The target is a DUF1553 domain-containing protein from Planctomycetales, possibly a single domain of it: MKERTKDNPIANASNRILMATNDNSKAVETAYLTIFSRLPSKRELKHFQQRLQQSTGRKRSNAMNDLFWILLNSTEFSWNH

The starting design is an 83-residue minibinder: SEEEEIDRIIDEAFADPDVQEMMRMAGMSGKDVEKMKKKERKRLRKAIKLAIKRHGSSPSFLLLLKDIVIMILPMKAYIILNN

Here is the predicted structure of the unmutated complex.
Amino acid sequence: MKERTKDNPIANASNRILMATNDNSKAVETAYLTIFSRLPSKRELKHFQQRLQQSTGRKRSNAMNDLFWILLNSTEFSWNH
Amino acid sequence: SEEEEIDRIIDEAFADPDVQEMMRMAGMSGKDVEKMKKKERKRLRKAIKLAIKRHGSSPSFLLLLKDIVIMILPMKAYIILNN
């Protein structure tokens, strides 16, 4: 099994988005639109933009991984009825 | 068309070998897979339309959307099986 079996889907999406844009607002907005079907609030956008802005290289990729992980594990994403 | 490209993104994500393996290993039956695919396709079409409306549909962005869907599908399957 090649490099794909070693790849984390969250890491793959995070790397792709950061290669596709240097615009942190676009990165955060795309995550929210695809996962929650809505734009982030101004508070949400500011929070995650700051985390991305404070990070470079691999730390920036990790911050994007954290964003995806947080959204995917939220009650808004999961249906618990 | 935009709808055709959106469905292509979703179809390619469902066809991804790693996605299929992860859903199978989670214990999802063929009937449950088809039920999940039908419901999730409806949500993803709406979500992807919103993302394209907001940020456009460049080839690089469409590849990003596919990688995001590939990330989402195993997580959604896990949620369904545990509820």

The site is mostly helical. The binder's third helix runs along the target's Glu29, Leu33, Thr34 and Ser37, while its fourth covers a largely nonpolar surface including the target's Ile17, Phe68, Leu72 and Phe77, with Arg16 alongside. All structures and binding effects described here are calculated, and none is measured. Each mutant is made from, and compared with, the best design so far.

## Leu64 to Met

Leu64, in the binder's fourth helix, rests against the target's Arg16 and Ile17. With methionine in its place, predicted affinity is essentially unchanged, and leucine stays. Methionine meets the same residues, so either nonpolar shape seems to serve.

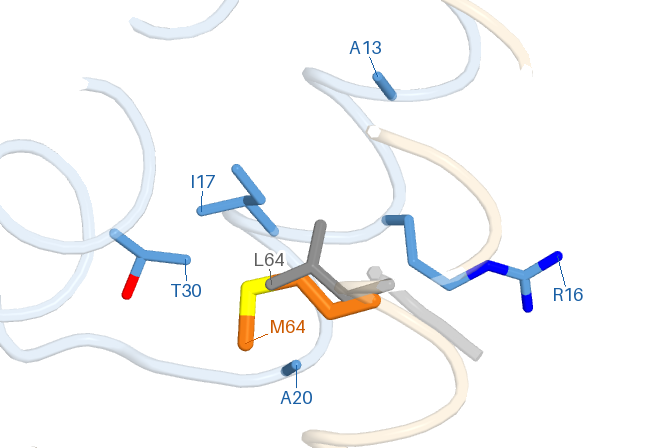
Leu64 to Met near the target's Arg16 and Ile17, with the old side chain in gray, the new one in orange and target residues in blue. Each close-up shows one of several predicted models, with close polar atoms joined by dashes; only those that persist from model to model count as bonds in the text.

## Asp67 to Gln

One turn along, the binder's Asp67 forms a salt bridge with the target's Arg16. Changing it to glutamine makes the modelled interaction stronger, and this mutant becomes the best design so far.

Gln67 hydrogen-bonds to Arg16 and also reaches the target's Ile17. The binder shifts, its Leu64 leaving both residues, while its Asp16 and Asp18 form salt bridges with the arginine. The gain may come from a longer, neutral side chain that suits a partly nonpolar spot while other acids take over the charge pairing.

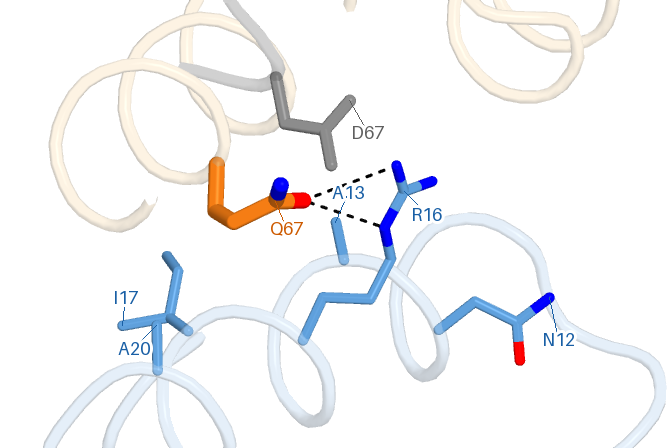
Asp67 to Gln, beside the target's Arg16 and Ile17.

## Met71 to Lys

Met71, in the fourth helix, nestles among the target's Ala13, Ser14, Ile17 and Phe68. Lysine here is disfavored by the calculation and is dropped. It gains hydrogen bonds to the target's Ser14, Asn65 and Ile10 backbone, but these probably cannot repay the cost of taking a charge out of water into a largely nonpolar pocket.

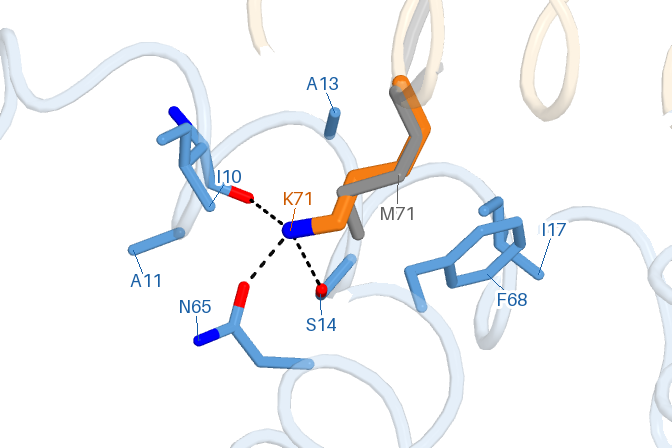
Met71 to Lys, among the target's Ile10, Ser14, Ile17, Asn65 and Phe68.

## Glu21 to Gln

In the binder's second helix, Glu21 only grazes the target's Pro9. Replacing it with glutamine leaves predicted binding about where it was, so glutamate remains. The new side chain is just as peripheral, which suggests that the charge matters little here.

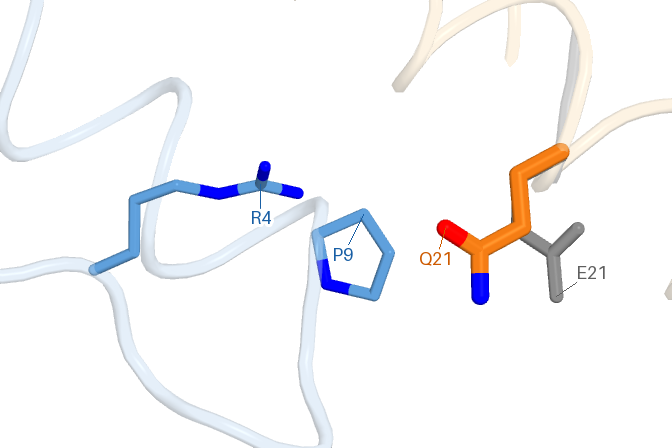
Glu21 to Gln, with the target's Arg4 and Pro9.

## His55 to Gln

His55, in the third helix, leans on the target's Lys26 and hydrogen-bonds to its Glu29. When it becomes glutamine, predicted affinity falls sharply, and the mutation is discarded. Gln55 still meets Lys26, but the bond to Glu29 is gone and the binder moves. Although glutamine can donate hydrogen bonds, it apparently cannot reproduce the ring's geometry.

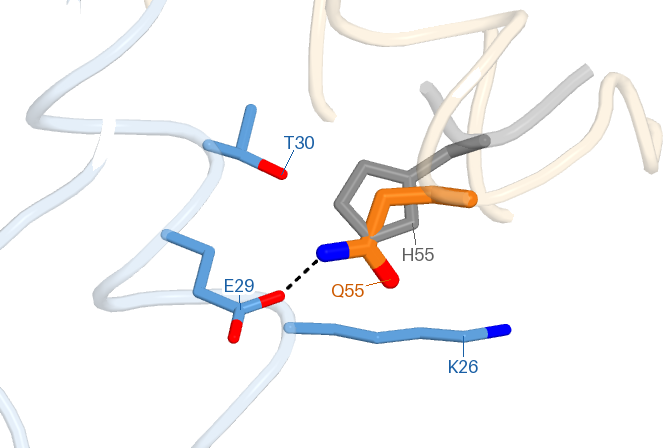
His55 to Gln, facing the target's Lys26 and Glu29.

## Ala47 to Leu

The small Ala47, also in the third helix, sits against the target's Thr34. Leucine makes the modelled interaction much weaker and is not retained. It reaches the target's Leu33 and Ser37 as well, yet the binder is displaced and its Asp16 and Asp18 lose their salt bridges to the target's Arg16. The helices seem to approach too closely here to admit extra bulk.

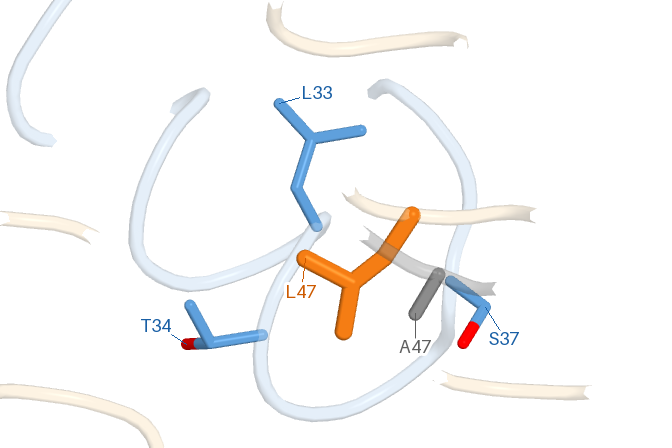
Ala47 to Leu, against the target's Leu33, Thr34 and Ser37.

## Ala51 to Met

Ala51, a turn further along the binder, touches the target's Leu33. Predicted binding is weaker with methionine, so alanine stays. Met51 adds contact with the target's Thr30, but the binder shifts and its Asp16 and Asp18 again part from the target's Arg16. Making room for the longer side chain probably costs more than it gains.

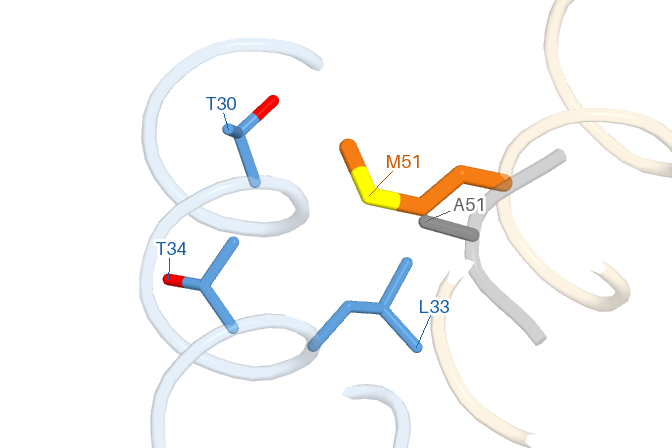
Ala51 to Met, near the target's Thr30 and Leu33.

## Ala51 to Leu

The same alanine, facing the target's Leu33, is now changed to leucine. The calculation disfavors this mutant too, and it is set aside. Leu51 meets the target's Thr30 and Leu33, the binder moves, and its Asp16 loses the target's Arg16. Since flexible and branched side chains fare alike, size is the likely problem.

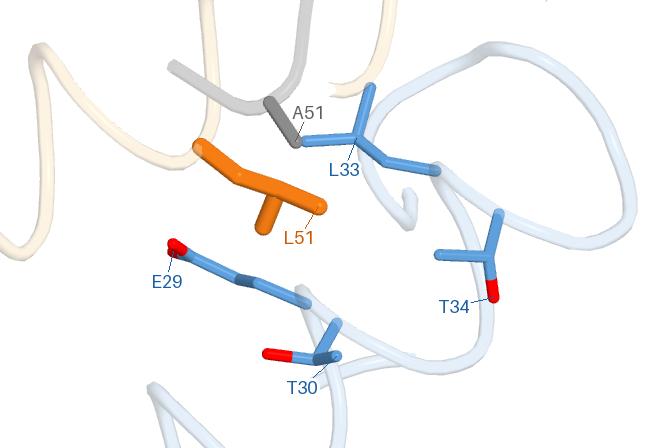
Ala51 to Leu, with the target's Thr30, Leu33 and Thr34.

## Phe61 to Glu

Phe61, in the fourth helix, lies across the target's Lys26 and Thr30. On mutation to glutamate, predicted affinity falls, and phenylalanine is kept. Glu61 forms a salt bridge with Lys26, but both it and the binder's Leu65 are out of contact with Thr30. An ion pair, which must compete with water, seems a poor exchange for the ring's nonpolar coverage.

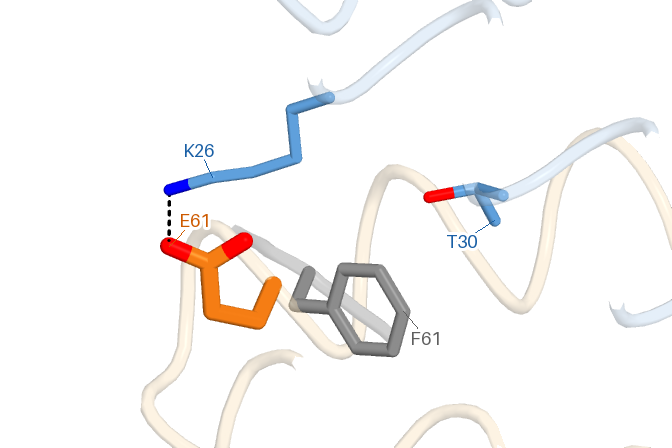
Phe61 to Glu, beside the target's Lys26 and Thr30.

## Gln67 to Lys

The binder's Gln67, which hydrogen-bonds to the target's Arg16 and touches Ile17, is replaced by lysine. The modelled interaction gets weaker, so glutamine stays. Lys67 keeps both neighbors and reaches the target's Ala20, but it loses the hydrogen bond and brings a positive charge near the arginine. Both effects plausibly contribute.

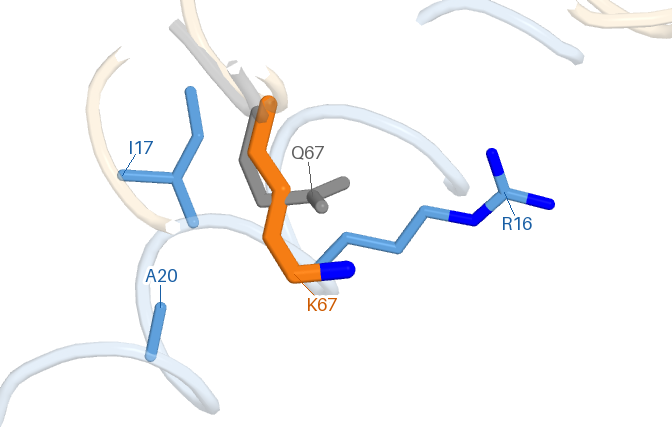
Gln67 to Lys, near the target's Arg16, Ile17 and Ala20.

## Arg43 to Lys

From the third helix, Arg43 hydrogen-bonds to the backbone of the target's Thr34 and Ile35. With lysine, predicted binding is far weaker, and the mutation is abandoned. Lys43 bonds instead to the backbone of the target's Asn80 and His81, and the binder shifts, breaking the salt bridges to the target's Arg16. Charge alone appears insufficient: arginine's forked tip can bridge neighboring carbonyls at a helix end in a way that lysine's amine does not match.

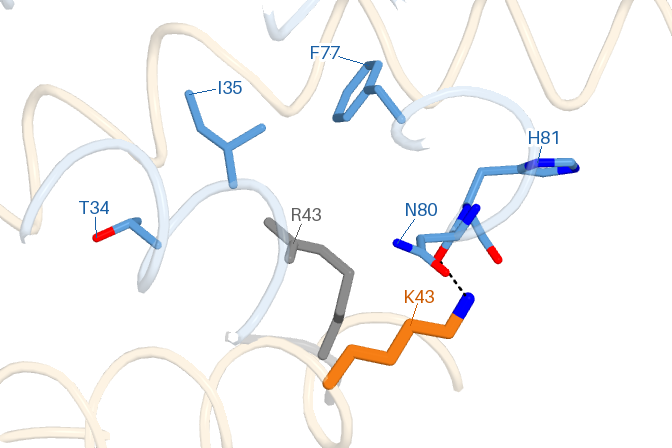
Arg43 to Lys, with the target's Thr34, Ile35, Asn80 and His81.

## Met71 to Leu

The binder's Met71, in its pocket by the target's Ala13, Ser14, Ile17 and Phe68, is changed to leucine. The calculation shows no clear preference, and methionine remains. Leu71 trades the target's Ser14 for Ile10 and keeps the rest. Together with the lysine mutant, this suggests that nonpolar character matters more here than exact shape.

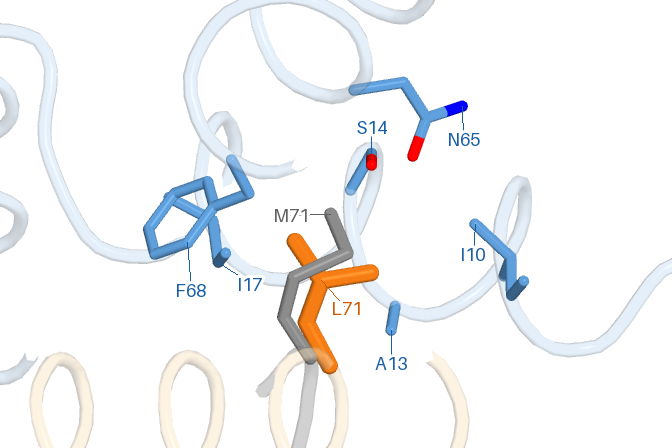
Met71 to Leu, among the target's Ile10, Ala13, Ile17 and Phe68.

## Ala47 to Trp

The binder's Ala47, opposite the target's Thr34, is mutated to tryptophan. Predicted affinity drops steeply, and alanine is retained. The binder can no longer be placed reliably, so no new contacts can be described. As with leucine, overcrowding is the likely cause.

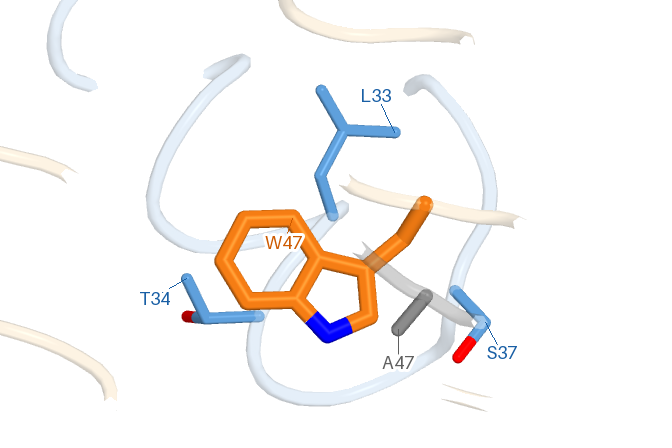
Ala47 to Trp, with the target's Leu33, Thr34 and Ser37.

## His55 to Met

Methionine replaces the binder's His55, which touches the target's Lys26 and bonds to Glu29. This mutant is strongly disfavored by the calculation and goes no further. Met55 contacts the target's Thr21 and Lys26 but offers nothing to Glu29. Both replacements for histidine lose that hydrogen bond, which points to it as an important anchor.

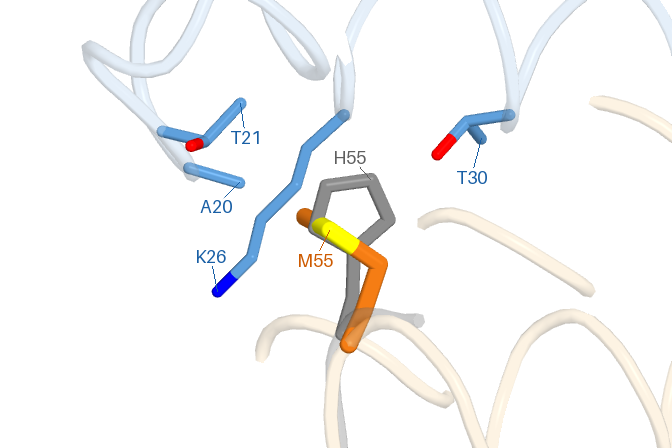
His55 to Met near the target's Thr21 and Lys26, with the old binder superimposed on the new pose.

## Lys76 to Tyr

Lys76, in the fourth helix, lies against the target's Phe77. Tyrosine raises predicted affinity, and this mutant is now the best design so far. Tyr76 keeps the same partner, and an aromatic ring probably covers phenylalanine better than a flexible, charged chain does. Elsewhere, the binder's Asp18 gains a hydrogen bond to the target's Asn12, which may also help.

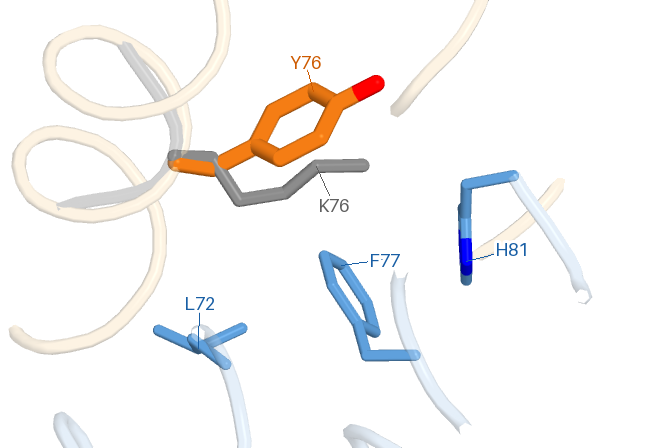
Lys76 to Tyr, near the target's Leu72, Phe77 and His81.

## Pro74 to Val

Pro74, within the fourth helix, has no lasting contact with the target. With valine, predicted binding is stronger, and the mutation is carried forward. Val74 meets the target's Pro9 and Ile10, while the binder's Glu21 settles against Pro9 and its Met22 leaves Ile10. The new nonpolar contact may explain the gain, as may restoring the backbone hydrogen-bond donor that proline lacks.

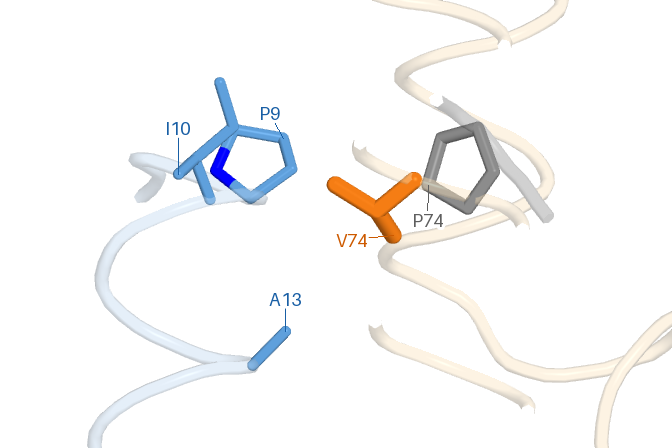
Pro74 to Val, facing the target's Pro9 and Ile10.

## Arg54 to Met

Arg54, in the third helix, forms a salt bridge with the target's Glu29 and lies along its Leu33 and Leu39. The modelled interaction is about as strong with methionine, so arginine stays. Met54 gives up the salt bridge but keeps both leucines, and the binder's Leu50 gains contact with Leu33. Arginine may therefore contribute largely through its nonpolar stem.

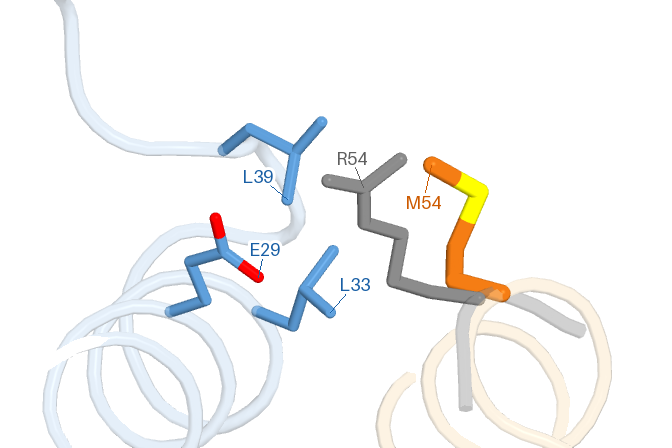
Arg54 to Met, with the target's Glu29, Leu33 and Leu39.

## The resulting design and what the target favors

The best design overall combines Asp67 to Gln, Lys76 to Tyr and Pro74 to Val. Its predicted binding is much stronger than that of the starting design, and its interface is modelled with confidence.

Its sequence is: SEEEEIDRIIDEAFADPDVQEMMRMAGMSGKDVEKMKKKERKRLRKAIKLAIKRHGSSPSFLLLLKQIVIMILVMYAYIILNN

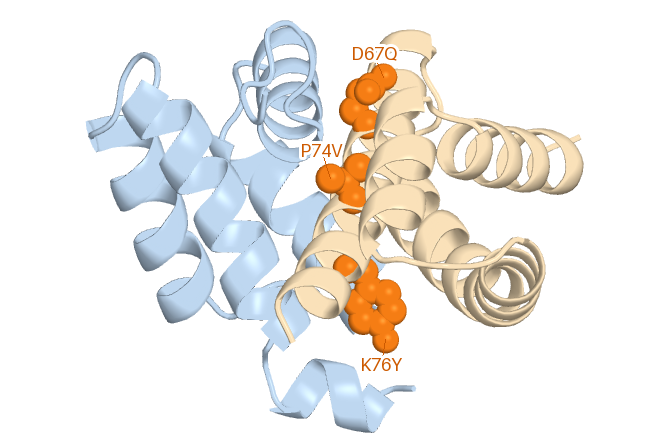
The final complex, with the target in pale blue, the binder in pale orange and side chains that differ from the start as orange spheres.

Along the binder's third helix, the predictions favor precise polar anchors and a close fit. Arg43 holds the backbone of the target's Thr34 and Ile35, and His55 bonds to its Glu29. Between these anchors, binder positions 47 and 51 do best as alanine, whereas position 54 accepts arginine or methionine over the target's leucines.

Along the fourth helix, they favor nonpolar coverage: Phe61 over the target's Lys26 and Thr30, leucine or methionine at binder positions 64 and 71, Val74 against the target's Pro9 and Ile10, and Tyr76 against its Phe77. Beside the target's Arg16, neutral Gln67 is preferred to either charge tested, with the binder's Asp16 and Asp18 supplying the salt bridges.

The calculations argue against replacing either anchor, even with a similar residue, against enlarging the two alanines, and against putting a charge at binder position 61 or 71, even when it brings a new salt bridge or hydrogen bonds.